Scientist: The site on this Clp R domain-containing protein from Mycobacteriaceae mixes greasy side chains with glycine-rich loops, whose backbone groups need hydrogen-bond partners once water is displaced. How can a 67-residue minibinder satisfy both?

The target sequence is: MMVAGAPLPRGDMSTAQLARALGTLDESAKAAVTAAHYEAYRYGSGFLGSVHLLLGLLADTGEPMTSSLTRNGAAPEIIRSHFEQVYGAQSHDPPHVMHLPYNLHAKAILINAANCSCGCGTSHTGTDDLWRALADAVGSVATRVLAELGQLGHVHRGLPERAKGCRPSQR

The starting binder is: METVKEILKKFKKKLKKAKSKEEVSLYKEVYEQKAHRAGMTPEEAEKMSKLFDDGMKRIEKEEAAAQ

Predicted structure:
């Protein structure tokens, strides 16, 4: 999503869009988002952001994109180590699991994934939709981490062809 | 250990140099993580949000003028 101005939804419309996007996740995508909440707690971020969604998707080592990244030299532990080293993130065991707010990028990723799923005639958002929206989230830490590891192009090439009308653009 | 005030000052400096909405967005995500880890209060979060909004408005003006 190179040209879609800042993902700065305001007011009730943004809240409603997020609630709908969360409601359309299939079981694998729900598990990834649940894992992303755990990751956000681990790093003490106070919010669920783009990189926590990335790490949540990577938690399922059997997921096709995660397996593909591993074969391409970017196993989940490599990606996590890069995030920790380059961005100064420090993990710890949190005392409680509490619901965290989504930041602007995480909201945009979830909403865009749901919009692409709807445009492709499906009623549910899968991990492929999340990966696609995440890879398209230019200006997020998640895309920057993948790009810094030389993996962003690989992720784009490994996704099923996007159906016409699913692009997360201004139009 | 950086304080929230130091983190906000660095964020503001990065925003002045940002050349695109994507850079503004990236700096927001990078610095909000750091600030939260350093104990950012709700008041400081509001200040960070205002800095972000101002940075986005500046870029929007510059992009419009370049059209």

Colleague: All structures and binding effects here are computational predictions, with no experimental measurements behind them. Mutations are always in the binder, and each mutant is built on the best design so far and compared with it.

Scientist: Does E29N/V30L/M56W leave binding intact?

Colleague: No, it impairs predicted binding. E29, on the binder's second helix, hydrogen-bonds to target S50, N103 and the backbones of S50 and V141. The shorter, neutral N29 only rests against target F47 in an altered pose. Position 30 moves from target Y87 to A89, and position 56 leaves target L8. Losing the glutamate's network is a plausible cause, though it is not isolated.

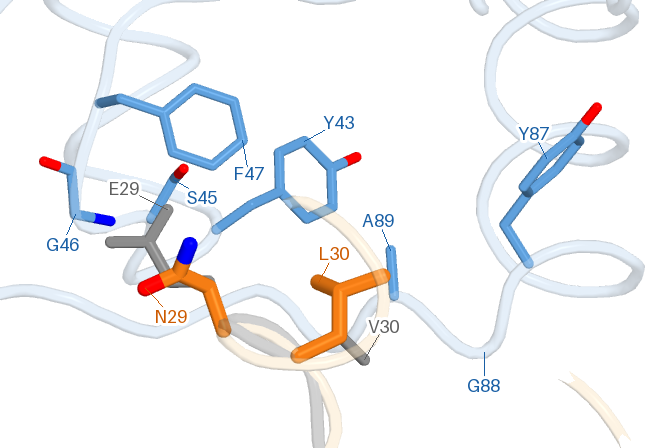
E29N and V30L near target F47, Y87 and A89, with the old binder laid onto the new pose, old side chains gray, new ones orange and target residues blue. These views use one predicted model apiece and draw its polar contacts as dashes; a bond that most other predictions lack is treated as absent in the text.

Scientist: Does K21E/L26R raise, lower or preserve binding?

Colleague: It lowers predicted binding sharply, leaving no reliable pose. K21 has no stable contact, but L26 lies against target G139, V141 and R144. An arginine there might be repelled by target R144.

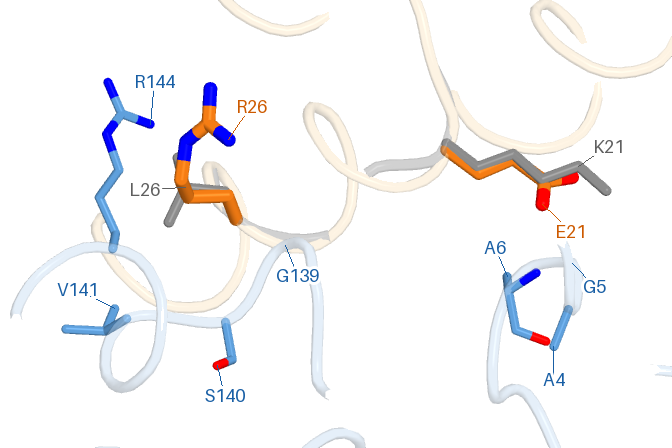
L26R and K21E overlaid on the earlier pose, near target G5, V141 and R144.

Scientist: Does S25A/L26F bind more tightly or more loosely?

Colleague: Far more loosely, by prediction. S25 only grazes target H105 and G139 beforehand. The mutant removes that hydroxyl and enlarges its neighbor, but without a trustworthy pose neither mutation can be singled out.

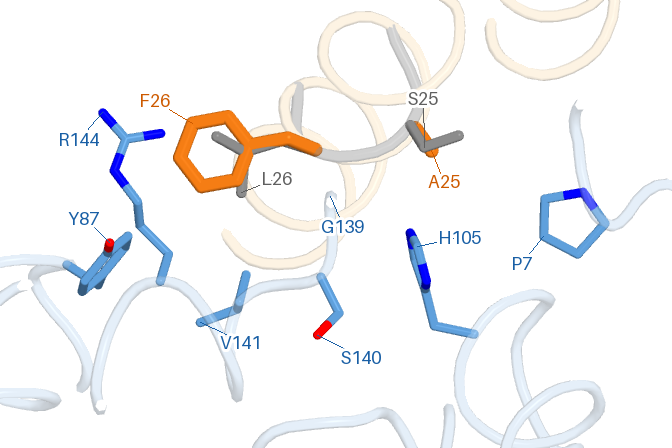
L26F and S25A overlaid on the earlier pose, near target Y87, H105 and G139.

Scientist: Explain what L26E/K34A does to binding.

Colleague: It impairs predicted binding, and the binder's placement becomes uncertain. K34 only brushes target Y87, so I suspect the cost of putting a charge where leucine covers target V141.

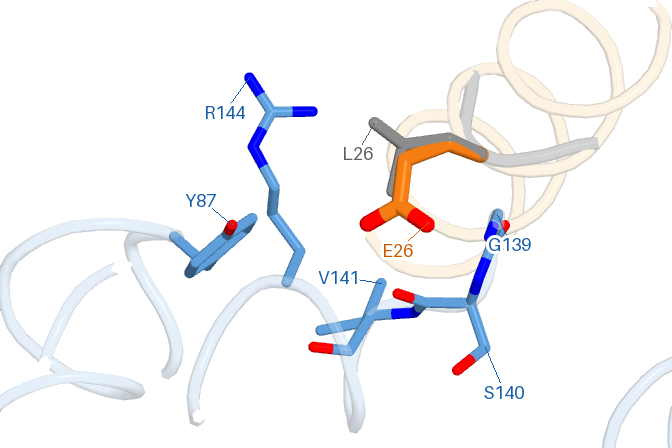
L26E overlaid on the earlier pose, near target G139, V141 and R144.

Scientist: Does binding survive K28Y/E32M/F52H?

Colleague: No, it is predicted to suffer badly, with no dependable pose. Beforehand, K28 has no stable partner, F52 skims target L104, and E32 lies on target F47 while hydrogen-bonding to N103. Methionine is a poor substitute in that bond, which may be part of the loss.

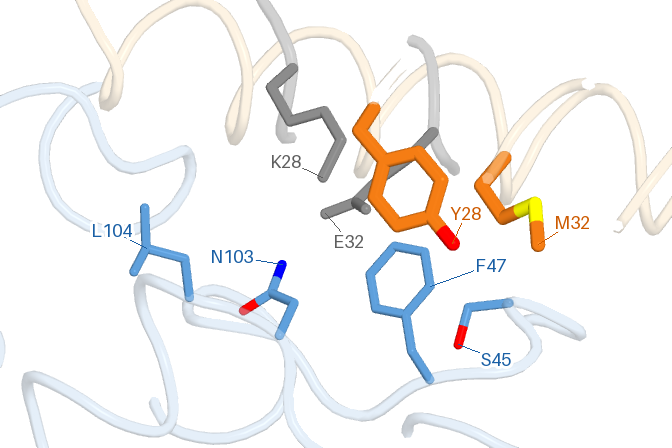
E32M and K28Y with target F47, N103 and L104.

Scientist: Indicate whether Y27E raises, lowers or preserves binding.

Colleague: It raises predicted binding greatly and replaces the start as the best design so far. Neither residue at 27 holds a target contact, so direct contacts don't explain it. Nearby, binder S25 gains hydrogen bonds to target H105 and G139, and binder K28 settles against H105. Perhaps the helix seats better.

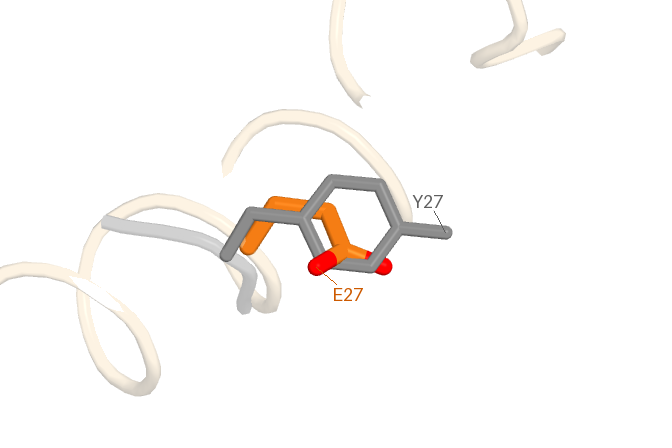
Y27E, with no target residue close enough to draw.

Scientist: Is L26F/Q33L/H36S tighter or looser than that design?

Colleague: Tighter in the prediction, so all three mutations carry forward. F26 keeps leucine's contacts, including the backbone bond to target G139, and also reaches target Y87. L33 offers target F47 a greasier partner than glutamine. S36 bonds to the target backbone at G46, where histidine used S45. These changes apparently outweigh losing two S25 hydrogen bonds and the K28 contact. L26F fares badly alongside S25A in the starting design, so its context seems to matter.

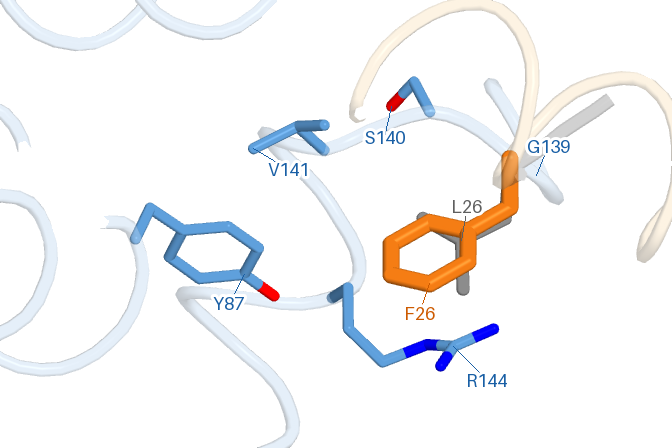
L26F with target Y87, G139, V141 and R144.

Scientist: What does V30A/S36N/T41N do?

Colleague: It weakens predicted binding. A30 still meets target Y87, and position 41 stays off the interface. N36 trades target G46 and F47 for S45, while binder E32 loses its bond to target N103. A new contact between binder L33 and target F83 apparently doesn't compensate.

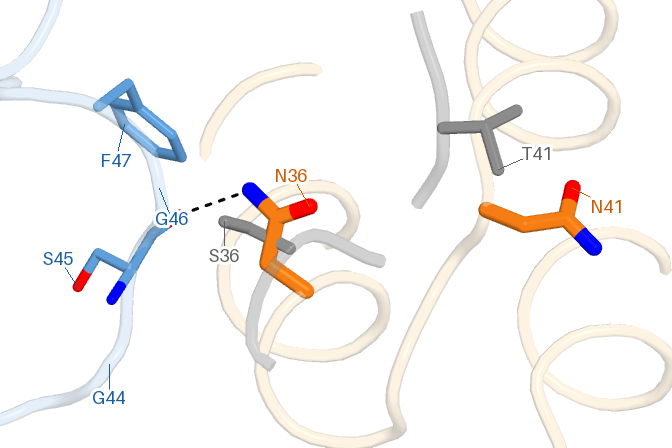
S36N and T41N with the target loop from G44 to F47.

Scientist: Does F52L leave binding intact?

Colleague: No, predicted binding falls steeply. F52, on the third helix, rests against target L104, and leucine loses that contact, although binder L33 gains one with target V141. The large ring probably supplies reach that leucine lacks.

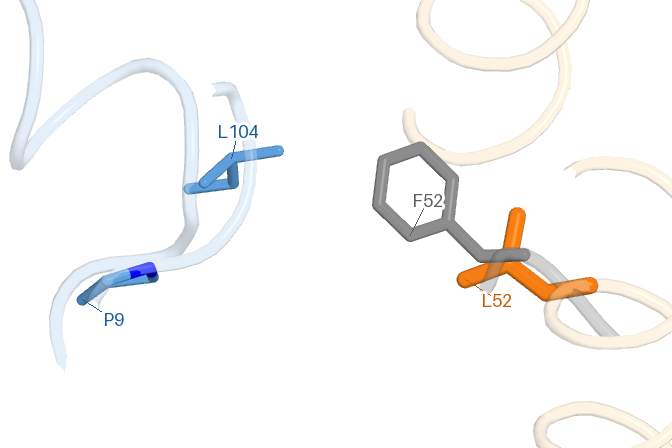
F52L with target P9 and L104.

Scientist: Does E22S raise, lower or preserve binding?

Colleague: It preserves predicted binding, and is not adopted. E22 leans on target V138, whereas serine only grazes V138 and G139, suggesting that this contact contributes little.

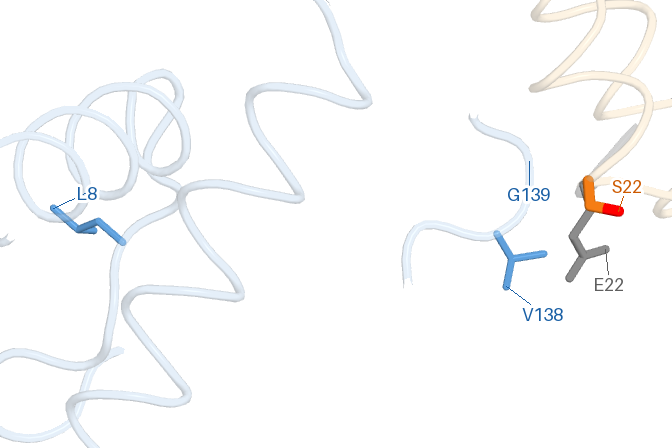
E22S with target L8, V138 and G139.

Scientist: Does E22Q/F26Y/L33F bind more tightly or more loosely?

Colleague: More loosely, as modelled. Q22 keeps target V138, and Y26 even adds a hydrogen bond to target Y87. F33, however, leaves target F47 for Y43, H52, F83 and A89. That ring may be too bulky for leucine's place, though the mutations aren't separated. Extra contacts alone don't guarantee a gain.

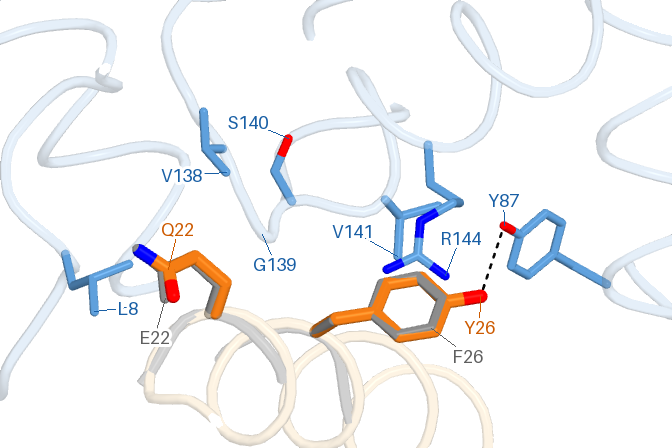
F26Y and E22Q with target Y87, V138 and R144.

Scientist: Explain what S25D does.

Colleague: It severely impairs predicted binding. The hydrogen bond from the S25 backbone to target H105 disappears, and aspartate rests on target G139 instead. Since a backbone bond is lost, the new side chain may shift how this design sits.

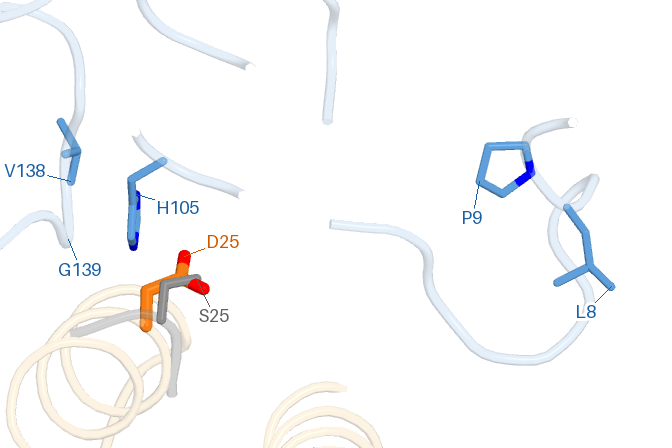
S25D with target H105, V138 and G139.

Scientist: Does E22F/E29K/S36E leave binding intact?

Colleague: No, the predicted loss is large, and no credible pose remains. E29K puts a positive hydrogen-bond donor where a carboxylate engages target S50, N103 and V141. That is my main suspect, but the residues facing target V138 and G46 change too.

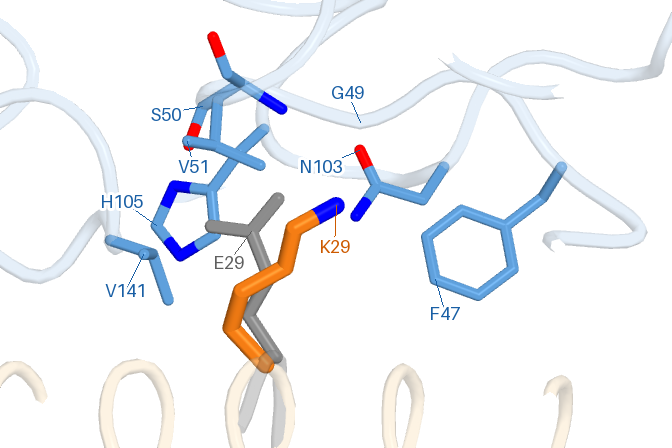
E29K overlaid on the earlier pose, near target S50, N103 and V141.

Scientist: Does S36N alone raise, lower or preserve binding?

Colleague: It lowers predicted binding. Asparagine touches target S45 and F47 but lacks serine's bond to the G46 backbone, and binder L33 again picks up target F83. Both N36 mutants lose the G46 bond, suggesting that the short hydroxyl fits this loop better.

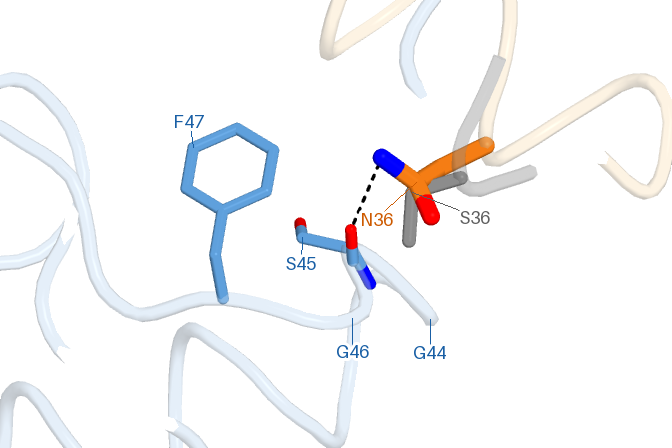
S36N with target S45, G46 and F47.

Scientist: Is K28F/K57A tighter or looser?

Colleague: Tighter by prediction, and it becomes the best design so far. K28 hardly reaches target L104, whereas F28 lies against target H105, a reasonable partner for an aromatic ring. Binder S25 regains its bonds to target H105 and G139, and binder L33 adds target V141. Position 57 has no stable contact either way, though an indirect contribution remains possible.

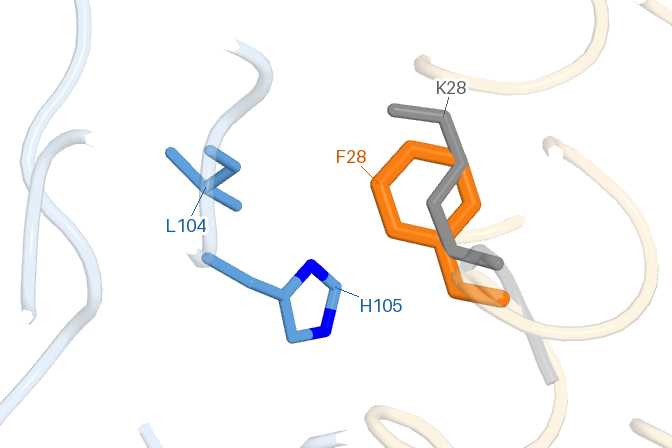
K28F with target L104 and H105.

Scientist: What does K21E/R37N do to binding?

Colleague: It leaves predicted binding about unchanged, so neither mutation is kept. Position 21 loses a faint contact with target G5. R37 bonds to the backbone of target Y87, while asparagine merely skims target Y43, G44 and S45, so that bond looks dispensable.

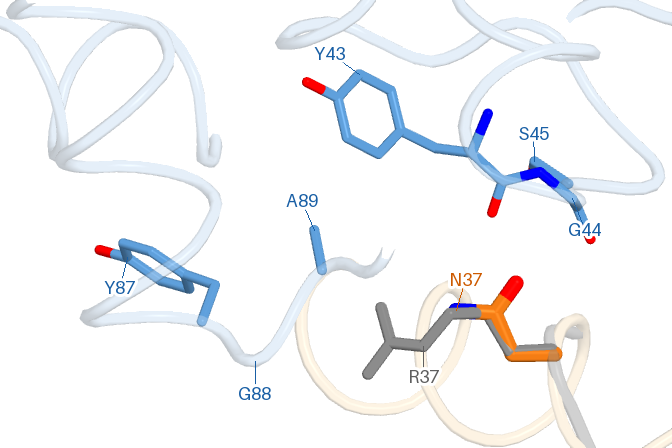
R37N with target Y43, S45 and Y87.

Scientist: Does E22D/F52Y leave binding intact?

Colleague: Yes, it is essentially untouched in the prediction, and the best design so far stands. D22 keeps target V138 but loses the salt bridge that E22 now makes with target R144. Y52 retains target L104 and adds R10, consistent with an aromatic ring being what matters there.

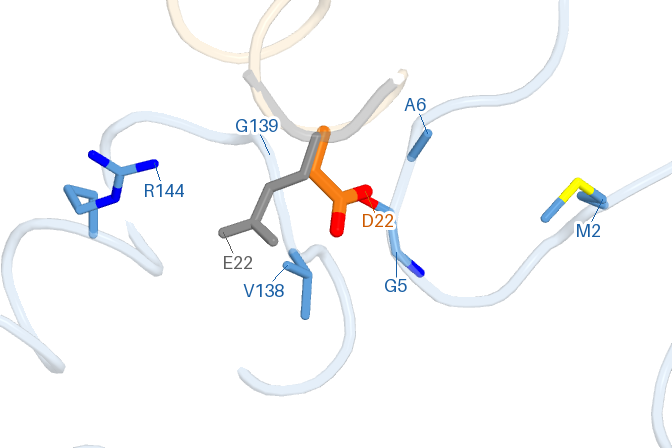
E22D with target V138, G139 and R144.

Scientist: Does S25D/D53E raise, lower or preserve binding?

Colleague: It preserves predicted binding, without being carried forward. Position 53 loses its salt bridge to target R10. D25 gives up serine's side-chain bonds but this time keeps the backbone bond to target H105. That may explain why it is tolerated here, whether through the newer background or D53E.

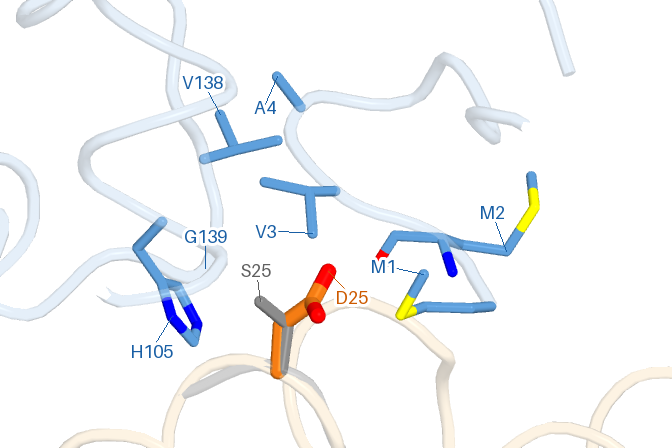
S25D with target M2, H105 and G139.

Scientist: Does E22W/S49W bind more tightly or more loosely?

Colleague: Neither; it is predicted to bind about as well. W22 keeps target V138 without the R144 salt bridge. W49 lies against target R10 and L104, where serine scarcely reaches R10, but binder F28 loses target H105. Gains and losses may cancel.

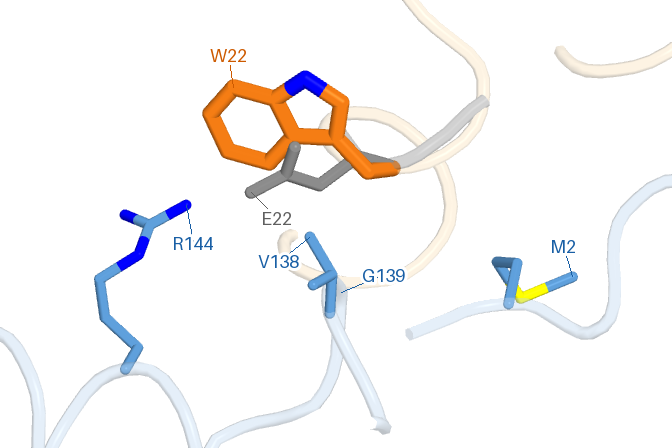
E22W with target V138, G139 and R144.

Scientist: Which design is best overall?

Colleague: The one carrying L26F/Y27E/K28F/Q33L/H36S/K57A. It is predicted to bind far better than the start, with a confidently modelled interface.

Its sequence is: METVKEILKKFKKKLKKAKSKEEVSFEFEVYELKASRAGMTPEEAEKMSKLFDDGMARIEKEEAAAQ

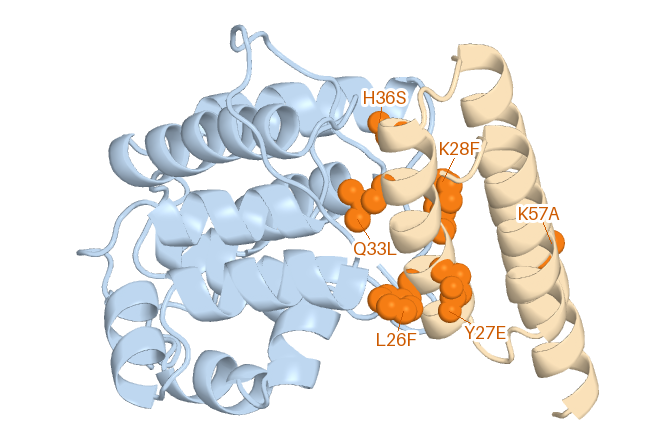
The whole final complex, with the target pale blue, the binder pale orange and side chains that differ from the start as orange spheres.

Scientist: So what does this target want from a binder?

Colleague: The predictions favor a helix with polar anchors surrounded by hydrophobic packing. Binder E29 bonds to target S50, N103 and the V141 backbone, binder E32 to target N103, and a small serine at 36 to the target G46 backbone. Serine at 25 links target H105 and G139.

Around these, they favor F26 against target Y87 and V141, F28 against target H105, and L33 against target F47, although each arrives with other mutations. Binder V30 also covers target Y87. On the third helix, phenylalanine or tyrosine at 52 reaches target L104. Glutamate is strongly favored over tyrosine at 27 despite making no steady contact, while position 22 accepts varied side chains.

The predictions argue against leucine at 52 and asparagine at 36, and make aspartate at 25 a risk that depends on context. Less certainly, because the evidence comes from combined mutations, they disfavor replacing E29 or E32, placing a charge at 26, or putting a bulky ring at 33.